Engineer: The target is adenylate kinase from Bacteroidota: MKTFNNIIFIGGIHGVGKSSVCYNICSKLNIHHLSASELIKWDELNEDPKNKKVVDIPDTQKRLIIGLQQAVKDNKHYLLDGHYCLLNNGSEVTHVPLETFKQINPKLLILILGDISEIKDKLEVRDHKRYDVGLLKSLQNEELTYAKHLSKSLGIDLLIGNKDEYSVIMNSLPKFLGEND

The starting binder is a nanobody, numbered sequentially along its chain: QVQLQESGGGLVQAGGSLKLSCTASGLTIKNYLMGWFRQIARKKREFVASIIALADYTNYLDSVKGRFIISRDDAKNTLYLQMNSLKPEDTAVYYCAATSVYLLSNPSEFFDYWGQGTQVTVSS

In silico complex, binder last:
């Protein structure tokens, strides 16, 4: 049973600039921000905020759906801020399961891409540790590959942008919010 | 003001090669989905190739795979299409296009910016 019909999903790896894109979208359009990490209560699962690895991906995704059931109201639209791919404890790129996306039932997928060199520099300053360029590149490339797979599997559109150029995303979103009906 | 300017078209014998260029102003091609399309008279524009720089992604029309190579030079803000082993059926006006949107169902309808086109003619 589908329980949601008012969610747009936005992904992109850490450091890509997704927060500023989300802020601008929600400040200009009638859509409310939800953070996947906040809905999962990420701090309770992982006490090290610099650790981007997910200990138990299946449990985390179940907690996300429970959080959405509590937070989502029928008369609003939501921009769900998350990731298409995660790193497991072995630093391996892992997909968020297709079944999780089927339960979210998004109307639209959005992916924010970024320059790997800029992302690496931003994360190294923020976290005070070195990041592997190859791993960041692999993670972002897999985000794109998997997002395209999800778009095909769910029969919904995928919009791609970056922090410096997302005006077409902004101009396309009202169609999905029903503002022209 | 965004402008895309194609060059490098011309007349070539079958089996020959051409390299098309598209110089952009008013946008940074690294931040866009860049593409090449072609049009034979009285027909719809046909997708040829696309590139997403930020994700090392390229895509090609099946009939040009292995013969055409899309590439870019970010410092010159220029997109390229190397066309090898040209055939008479490759004869068309070739267009450079740009978008920050990828739509699975209708990708050509959502390109926001287009060049004026450059003619490629392949003689038998």
């Amino acid at each position: 049973m589908k329980t949601f019909n008012n969610i747009i999903f936005i992904g992109g790896i850490h450091g890509v600039g997704k927060s500023s894109v989300c802020y601008n979208i929600c400040s200009k359009l009638n859509i409310h921000h939800l953070s996947a990490s906040e809905l999962i209560k990420w701090d309770e699962l992982n006490e090290d905020p610099k650790n981007k690895k997910v200990v138990d991906i299946p449990d985390t995704q179940k907690r996300l759906i429970i959080g959405l059931q509590q937070a989502v109201k029928d008369n609003k639209h939501y921009l769900l801020d998350g990731h298409y791919c995660l790193l497991n404890n072995g630093s391996e790129v892992t997909h968020v399961p297709l079944e999780t996306f089927k339960q979210i039932n998004p109307k639209l997928l959005i992916l924010i891409l970024g320059d790997i060199s800029e992302i690496k520099d931003k994360l190294e300053v923020r976290d005070h540790k070195r990041y592997d360029v190859g791993l960041l590149k692999s993670l972002q490339n897999e985000e794109l590959t998997y997002a395209k797979h999800l778009s095909k599997s769910l029969g919904i559109d995928l919009l791609i942008g970056n922090k410096d150029e997302y005006s077409v995303i902004m101009n396309s979103l009202p169609k999905f919010l029903g503002e022209n009906d | 003001q965004v402008q895309l300017q194609e060059s490098g078209g011309g007349l070539v014998q079958a089996g020959g090669s051409l390299k098309l260029s598209c110089t952009a102003s008013g946008l940074t091609i690294k931040n866009y989905l860049m593409g090449w399309f072609r049009q034979i008279a009285r027909k719809k524009r046909e997708f040829v190739a696309s590139i997403i720089a930020l994700a090392d992604y390229t895509n090609y029309l099946d009939s040009v795979k292995g013969r055409f190579i899309i590439s870019r030079d970010d410092a010159k803000n220029t997109l390229y299409l190397q066309m090898n082993s040209l055939k008479p059926e490759d004869t068309a006006v070739y267009y450079c296009a740009a978008t920050s949107v990828y739509l699975l169902s209708n990708p050509s309808e959502f390109f926001d910016y287009w060049g004026q086109g450059t003619q490629v003619t392949v003689s038998s």

Analyst: Every structure and binding change here is a computational prediction, and none is a measurement.

Engineer: How does the mutant Lys30Arg + Leu33Asn + Phe110Val fare? The binder's Lys30, in CDR1, forms a salt bridge with target Asp115, while Leu33 and Phe110 have no lasting contact.

Analyst: It comes out far behind the start in the prediction, with no reliable binding pose. Arginine keeps the positive charge, and the other replacements may disturb the nanobody's own packing, but their effects cannot be separated.

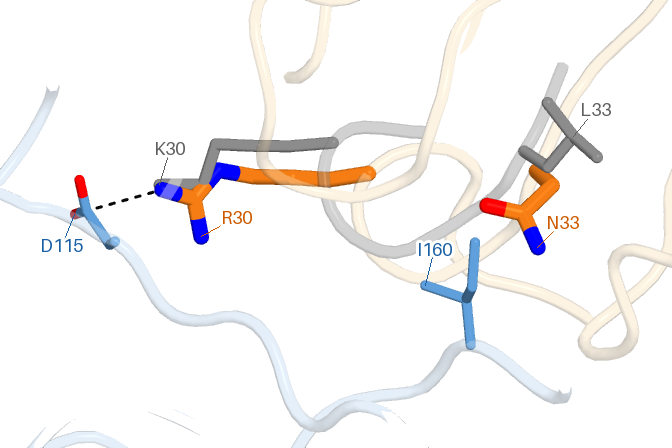
Lys30Arg and Leu33Asn with target Asp115 and Ile160, showing old side chains in gray, new ones in orange and target residues in blue. Only one of the repeated predictions is pictured each time, with dashes for its possible hydrogen bonds; some don't hold up in repeat predictions, and the text doesn't count them.

Engineer: What about Ile52Val + Leu54Arg + Ser105Asn? In CDR2, Ile52 grazes target Leu113, Leu144 and Ile160. Leu54 rests against target Leu113, Gly114, Asp115 and Asn162, with a backbone hydrogen bond to Gln140. Ser105, in CDR3, brushes target Asp157.

Analyst: This mutant is far inferior to the start by the score, and its placement is uncertain. A long, charged arginine may fit poorly where leucine lay, though the other replacements could contribute.

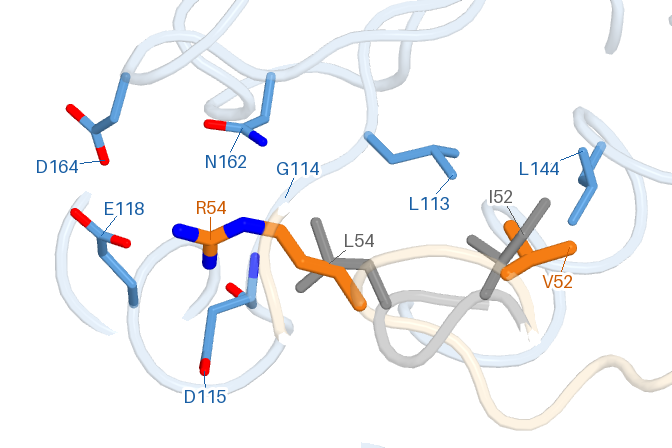
Leu54Arg and Ile52Val with target residues including Leu113, Asp115 and Leu144.

Engineer: Take Ser100Val + Tyr102Val + Leu103Ser, all in CDR3. Ser100 lightly touches target Ile160, Glu165 and Val168, Tyr102 lies against target Lys148 and Ile160, and Leu103 against target Asp157 and Leu159.

Analyst: It comes out far ahead in the prediction and becomes the running best. Val100 nestles against target Ile160 and Val168 and bonds backbone to backbone with Ile160. Val102 touches target Lys148, Leu158 and Ile160, and both it and Ser103 hydrogen-bond to the Leu158 backbone. In CDR1, Thr28 and Asn31 gain hydrogen bonds to target Glu165, while Leu54 leaves target Asn162. CDR3 appears to pair with the edge of a target strand, which suits valine's preference for extended backbone, but the credit belongs to the set.

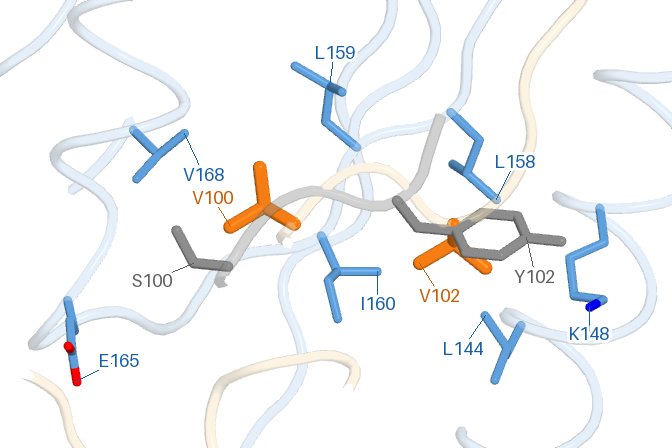
Tyr102Val and Ser100Val with target residues including Leu158, Ile160 and Val168.

Engineer: On that design, what does Tyr57Asp + Val100Ala + Ser103Asp do? Tyr57, in CDR2, leans on target Leu144 and Lys148, while Val100 and Ser103 make those backbone bonds.

Analyst: The prediction puts it far behind the running best. Asp57 stays against target Leu144 and forms a salt bridge with Lys148. However, Ala100 touches only target Glu165, Asp103 sits close to the like charge of target Asp157, and both lose their backbone bonds. Thr28 and Asn31 also let go of target Glu165. Lost strand pairing and charge repulsion are plausible causes.

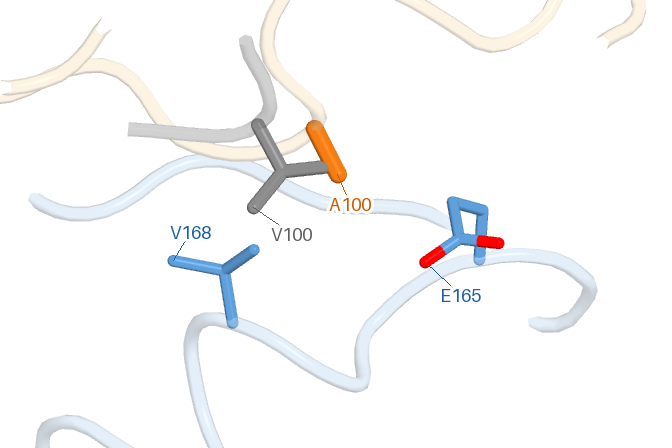
Val100Ala with target Glu165 and Val168, the old binder overlaid on the new pose.

Engineer: And Asp56Trp alone? In the running best, this CDR2 aspartate touches target Asn141 and hydrogen-bonds to it.

Analyst: That mutant is inferior by the score. Tryptophan lies against target Ile116 and Lys137 instead. Binder Ala55 gains a backbone bond to target Asn141 and Tyr32 reaches target Val168, but hydrogen bonds from Tyr32 to target Glu165 and from Ser105 to target Asp157 disappear. The added nonpolar contact apparently does not repay the polar losses.

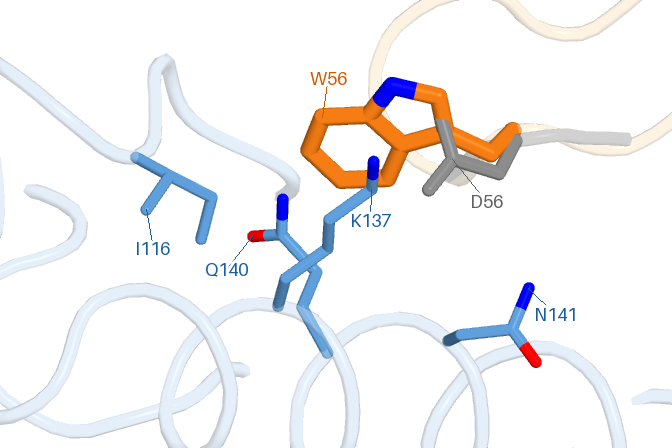
Asp56Trp with target Ile116, Lys137, Gln140 and Asn141.

Engineer: How about Leu33Lys + Val100Thr + Ser103Phe? Leu33 just reaches target Ile160, Val100 holds target Ile160 and Val168, and Ser103 bonds to the target's Leu158 backbone.

Analyst: It comes out behind in the prediction. Lys33 has no steady partner. Phe103 keeps the backbone bond and adds contact with target Lys148, Leu158 and Ile160, but Thr100 retains only Val168. Thr28 and Asn31 lose their bonds to target Glu165, despite gains elsewhere at target Asn162 and Asn141. Threonine has valine's shape with a hydroxyl, which may suit this nonpolar patch less well, although it is not tested alone.

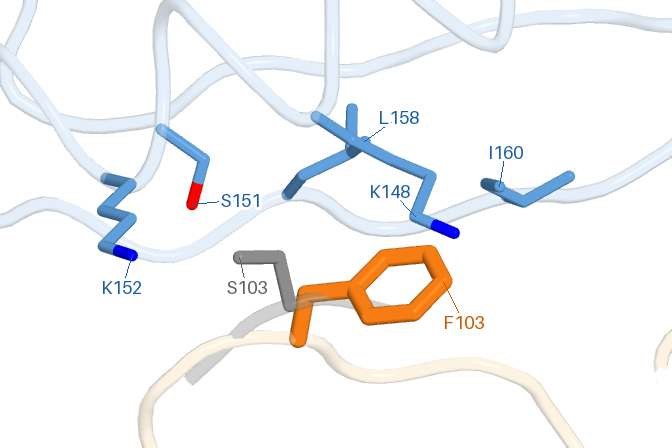
Ser103Phe with target residues including Lys148, Leu158 and Ile160.

Engineer: What happens with Leu27Lys + Leu54Gln + Asp56Ile? Leu27, in CDR1, skims target Glu165, Leu54 covers target Leu113, Gly114 and Asp115, and Asp56 bonds to target Asn141.

Analyst: By the score it is far inferior, and the pose shifts. Lys27 finds no stable contact. Gln54 keeps target Gly114 and the backbone bond to Gln140 but gives up Leu113 and Asp115, while Ile56 holds target Asn141 through a backbone bond. CDR3 gains some contacts as Thr28 loses target Glu165. Making position 54 polar may be part of the cost.

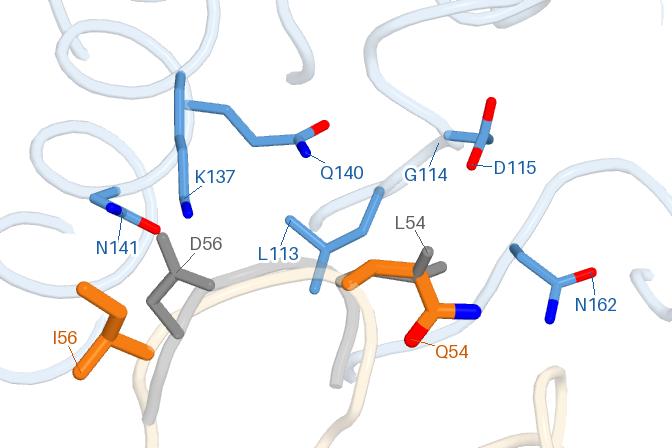
Leu54Gln and Asp56Ile with target residues including Leu113, Gly114, Gln140 and Asn141.

Engineer: Consider Leu27Ile + Ile52Thr + Asp112Glu. Leu27 and CDR3's Asp112 only graze target Glu165 and Val168 respectively, while Ile52 now sits against target Leu144 and Ile160.

Analyst: It falls far behind in the prediction, without a dependable pose. Threonine brings a hydroxyl to a hydrophobic contact, making it a reasonable suspect, but even the conservative replacements cannot be cleared.

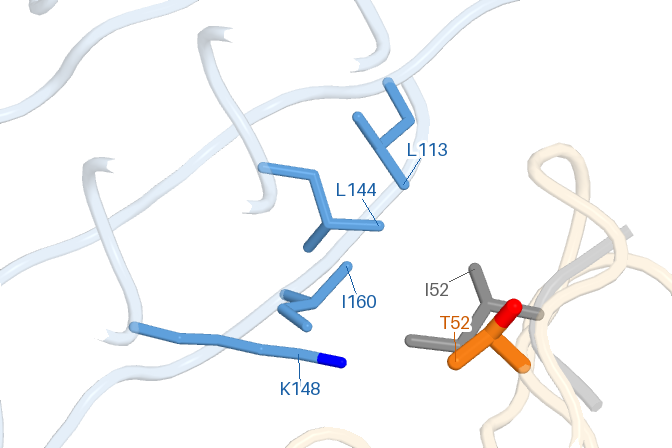
Ile52Thr with target Leu113, Leu144, Lys148 and Ile160.

Engineer: Where does Ala55Asp + Asp56Ser + Ser103Arg land? Ala55 tucks against target Leu113 and Leu144, Asp56 bonds to target Asn141, and Ser103 to the backbone of target Leu158.

Analyst: Far behind the running best in the prediction, with no trustworthy placement. Putting a carboxylate against leucines could be costly, as could bringing arginine near the target's lysines. Without a pose, both remain guesses.

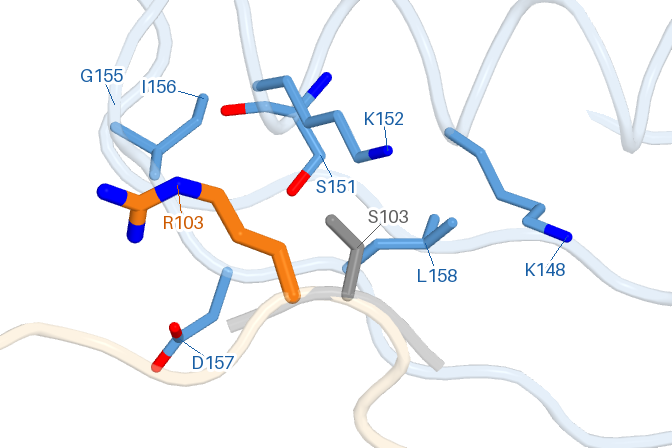
Ser103Arg with target residues including Lys148, Lys152, Asp157 and Leu158.

Engineer: What of Tyr57Asp + Phe111Tyr + Asp112Ala? Tyr57 contacts target Leu144 and Lys148. In CDR3, Phe111 has no regular partner and Asp112 brushes target Val168.

Analyst: This mutant is superior by the score, and all its replacements carry forward into the running best. Asp57 keeps target Leu144 and forms a salt bridge with Lys148. Tyr111 and Ala112 make no steady contact, and Ser105 loses its bond to target Asp157. The salt bridge is the likeliest contributor, though it is not isolated. It also appeared alongside Val100Ala and Ser103Asp, which suggests those replacements drove that earlier loss.

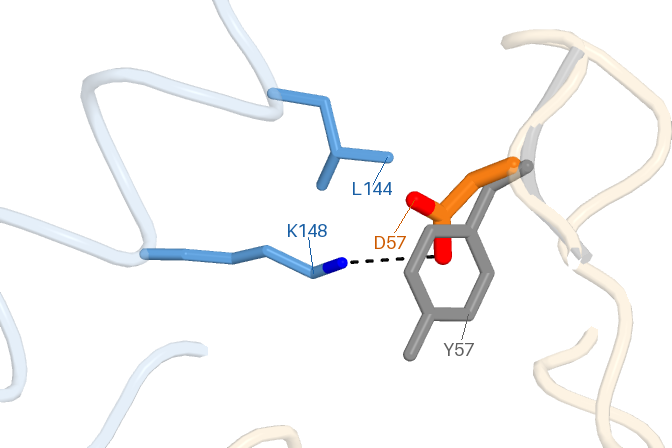
Tyr57Asp with target Leu144 and Lys148.

Engineer: How does Leu104Gln compare? That CDR3 leucine lies against target Lys152.

Analyst: It comes out about level in the prediction, so the running best keeps leucine. Glutamine touches the same lysine, suggesting that this contact does not need a hydrophobic side chain.

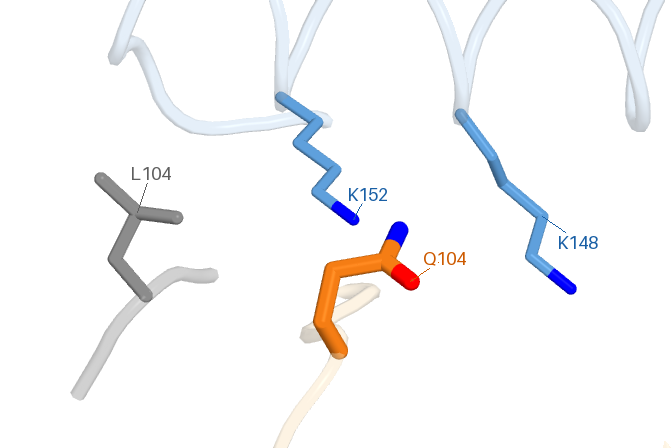
Leu104Gln with target Lys148 and Lys152, the old binder overlaid on the new pose.

Engineer: And Thr28Phe + Tyr32Asn + Val101Phe? Thr28 hydrogen-bonds to target Glu165 through backbone and side chain, Tyr32 bonds to and leans on the same glutamate, and Val101 touches target Leu159.

Analyst: The mutant is far inferior by the score. Phe28 hardly reaches target Glu165, and Asn32 keeps a hydrogen bond without the ring's packing. Phe101 spans target Asp157 and Leu159, while binder Ile52, Ala55 and Asp56 each lose contact with part of the target. A looser hold on the glutamate and a displaced CDR2 could both matter.

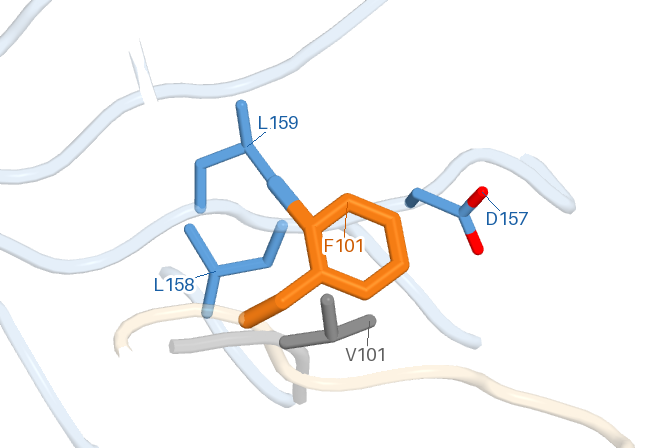
Val101Phe with target Asp157, Leu158 and Leu159.

Engineer: What does Leu27Trp do alone? The leucine has only a glancing contact with target Glu165.

Analyst: It comes out far behind in the prediction. Tryptophan's contact is just as faint, while Thr28 loses a hydrogen bond to target Glu165 and Asp56 its bond to target Asn141. The contacts hardly explain so large a drop; perhaps the bulky ring distorts CDR1.

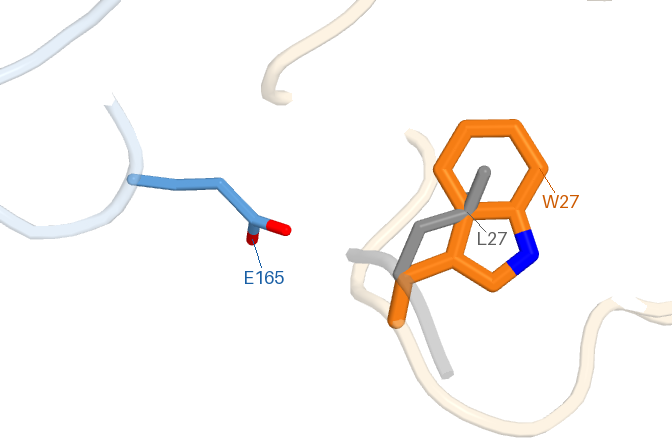
Leu27Trp with target Glu165.

Engineer: Take Leu54Arg + Val100Tyr + Val102Met. Leu54 rests on target Leu113 and Gly114, while Val100 and Val102 pair with the backbone of target Ile160 and Leu158.

Analyst: By the score it is far inferior, and no convincing pose emerges. Larger side chains may crowd the strand pairing. Arg54 also appeared in an earlier mutant lacking a clear pose, but never alone.

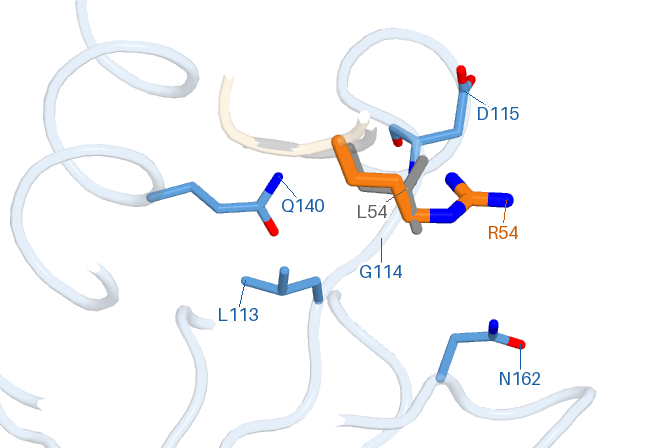
Leu54Arg with target Leu113, Gly114, Asp115, Gln140 and Asn162.

Engineer: How does Leu104Asp fare, given the leucine's contact with target Lys152?

Analyst: It comes out ahead in the prediction and becomes the running best. Asp104 forms a salt bridge with that lysine. Since neutral glutamine made little difference here, the gain probably comes from complementary charge rather than polarity alone.

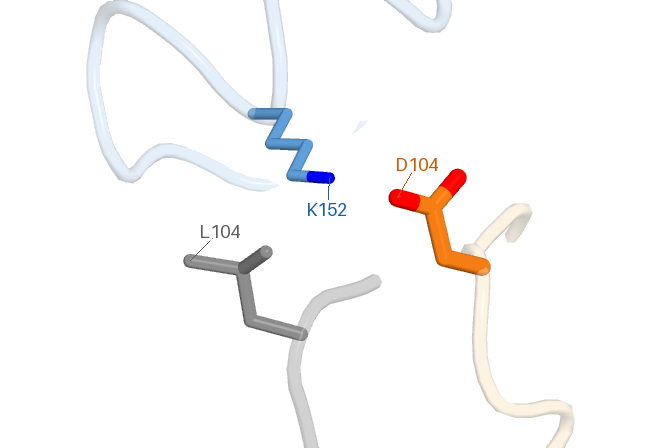
Leu104Asp with target Lys152, the old binder overlaid on the new pose.

Engineer: What about Asn31Asp? The asparagine touches target Asn162 and Glu165, hydrogen-bonding to the latter.

Analyst: It is inferior by the score. Asp31 touches both but bonds to Asn162 instead. Thr28 loses its bonds to target Glu165, and Asp56 its bond to target Asn141. Aspartate lacks asparagine's amide donor and likely repels the glutamate.

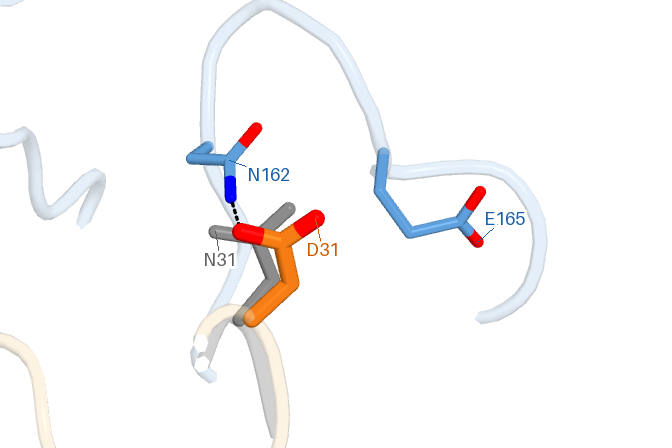
Asn31Asp with target Asn162 and Glu165.

Engineer: And Ile52Asp, where isoleucine sits against target Leu144 and Ile160?

Analyst: The prediction places it far behind, with no credible pose. Burying a charge against those nonpolar side chains is probably costly, consistent with the poor showing of the mutant containing Thr52.

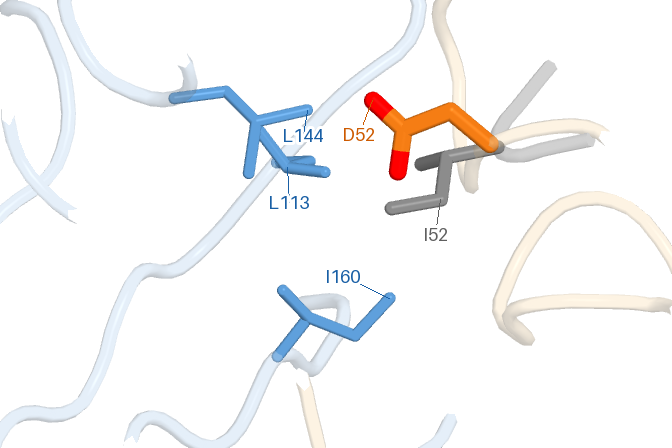
Ile52Asp with target Leu113, Leu144 and Ile160, the variant overlaid on the earlier design's pose.

Engineer: Which design is best overall?

Analyst: The one carrying Tyr57Asp + Ser100Val + Tyr102Val + Leu103Ser + Leu104Asp + Phe111Tyr + Asp112Ala. It comes out far ahead of the start in the prediction, with a confidently modelled interface.

Its sequence is: QVQLQESGGGLVQAGGSLKLSCTASGLTIKNYLMGWFRQIARKKREFVASIIALADDTNYLDSVKGRFIISRDDAKNTLYLQMNSLKPEDTAVYYCAATVVVSDSNPSEFYAYWGQGTQVTVSS

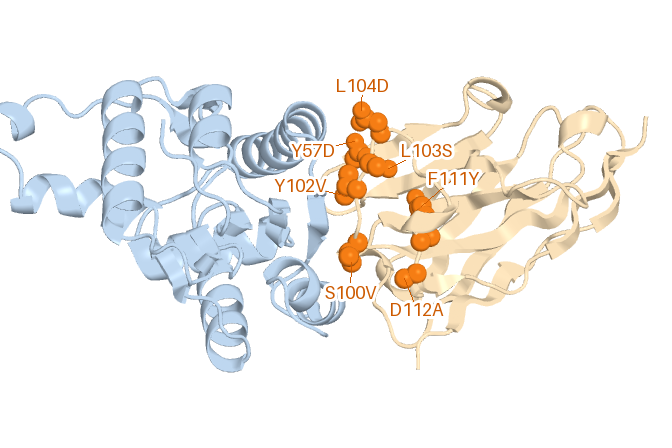
The whole final complex, with the target pale blue, the binder pale orange and side chains that differ from the start as orange spheres.

Engineer: What does this target want from a binder?

Analyst: The predictions favor a CDR3 that pairs with the target strand from Leu158 to Ile160, using compact valines at binder positions 100 to 102. They favor nonpolar Ile52, Leu54 and Ala55 over the patch formed by target Leu113, Leu144 and Ile160. Around that core, they favor aspartates at binder positions 57 and 104 facing target Lys148 and Lys152, Asp56 bonding to target Asn141, and neutral donors Thr28, Asn31 and Tyr32 around target Glu165.

They disfavor charge on the nonpolar patch, tryptophan at binder positions 27 and 56, and acidic side chains beside target Glu165 or, less certainly, Asp157.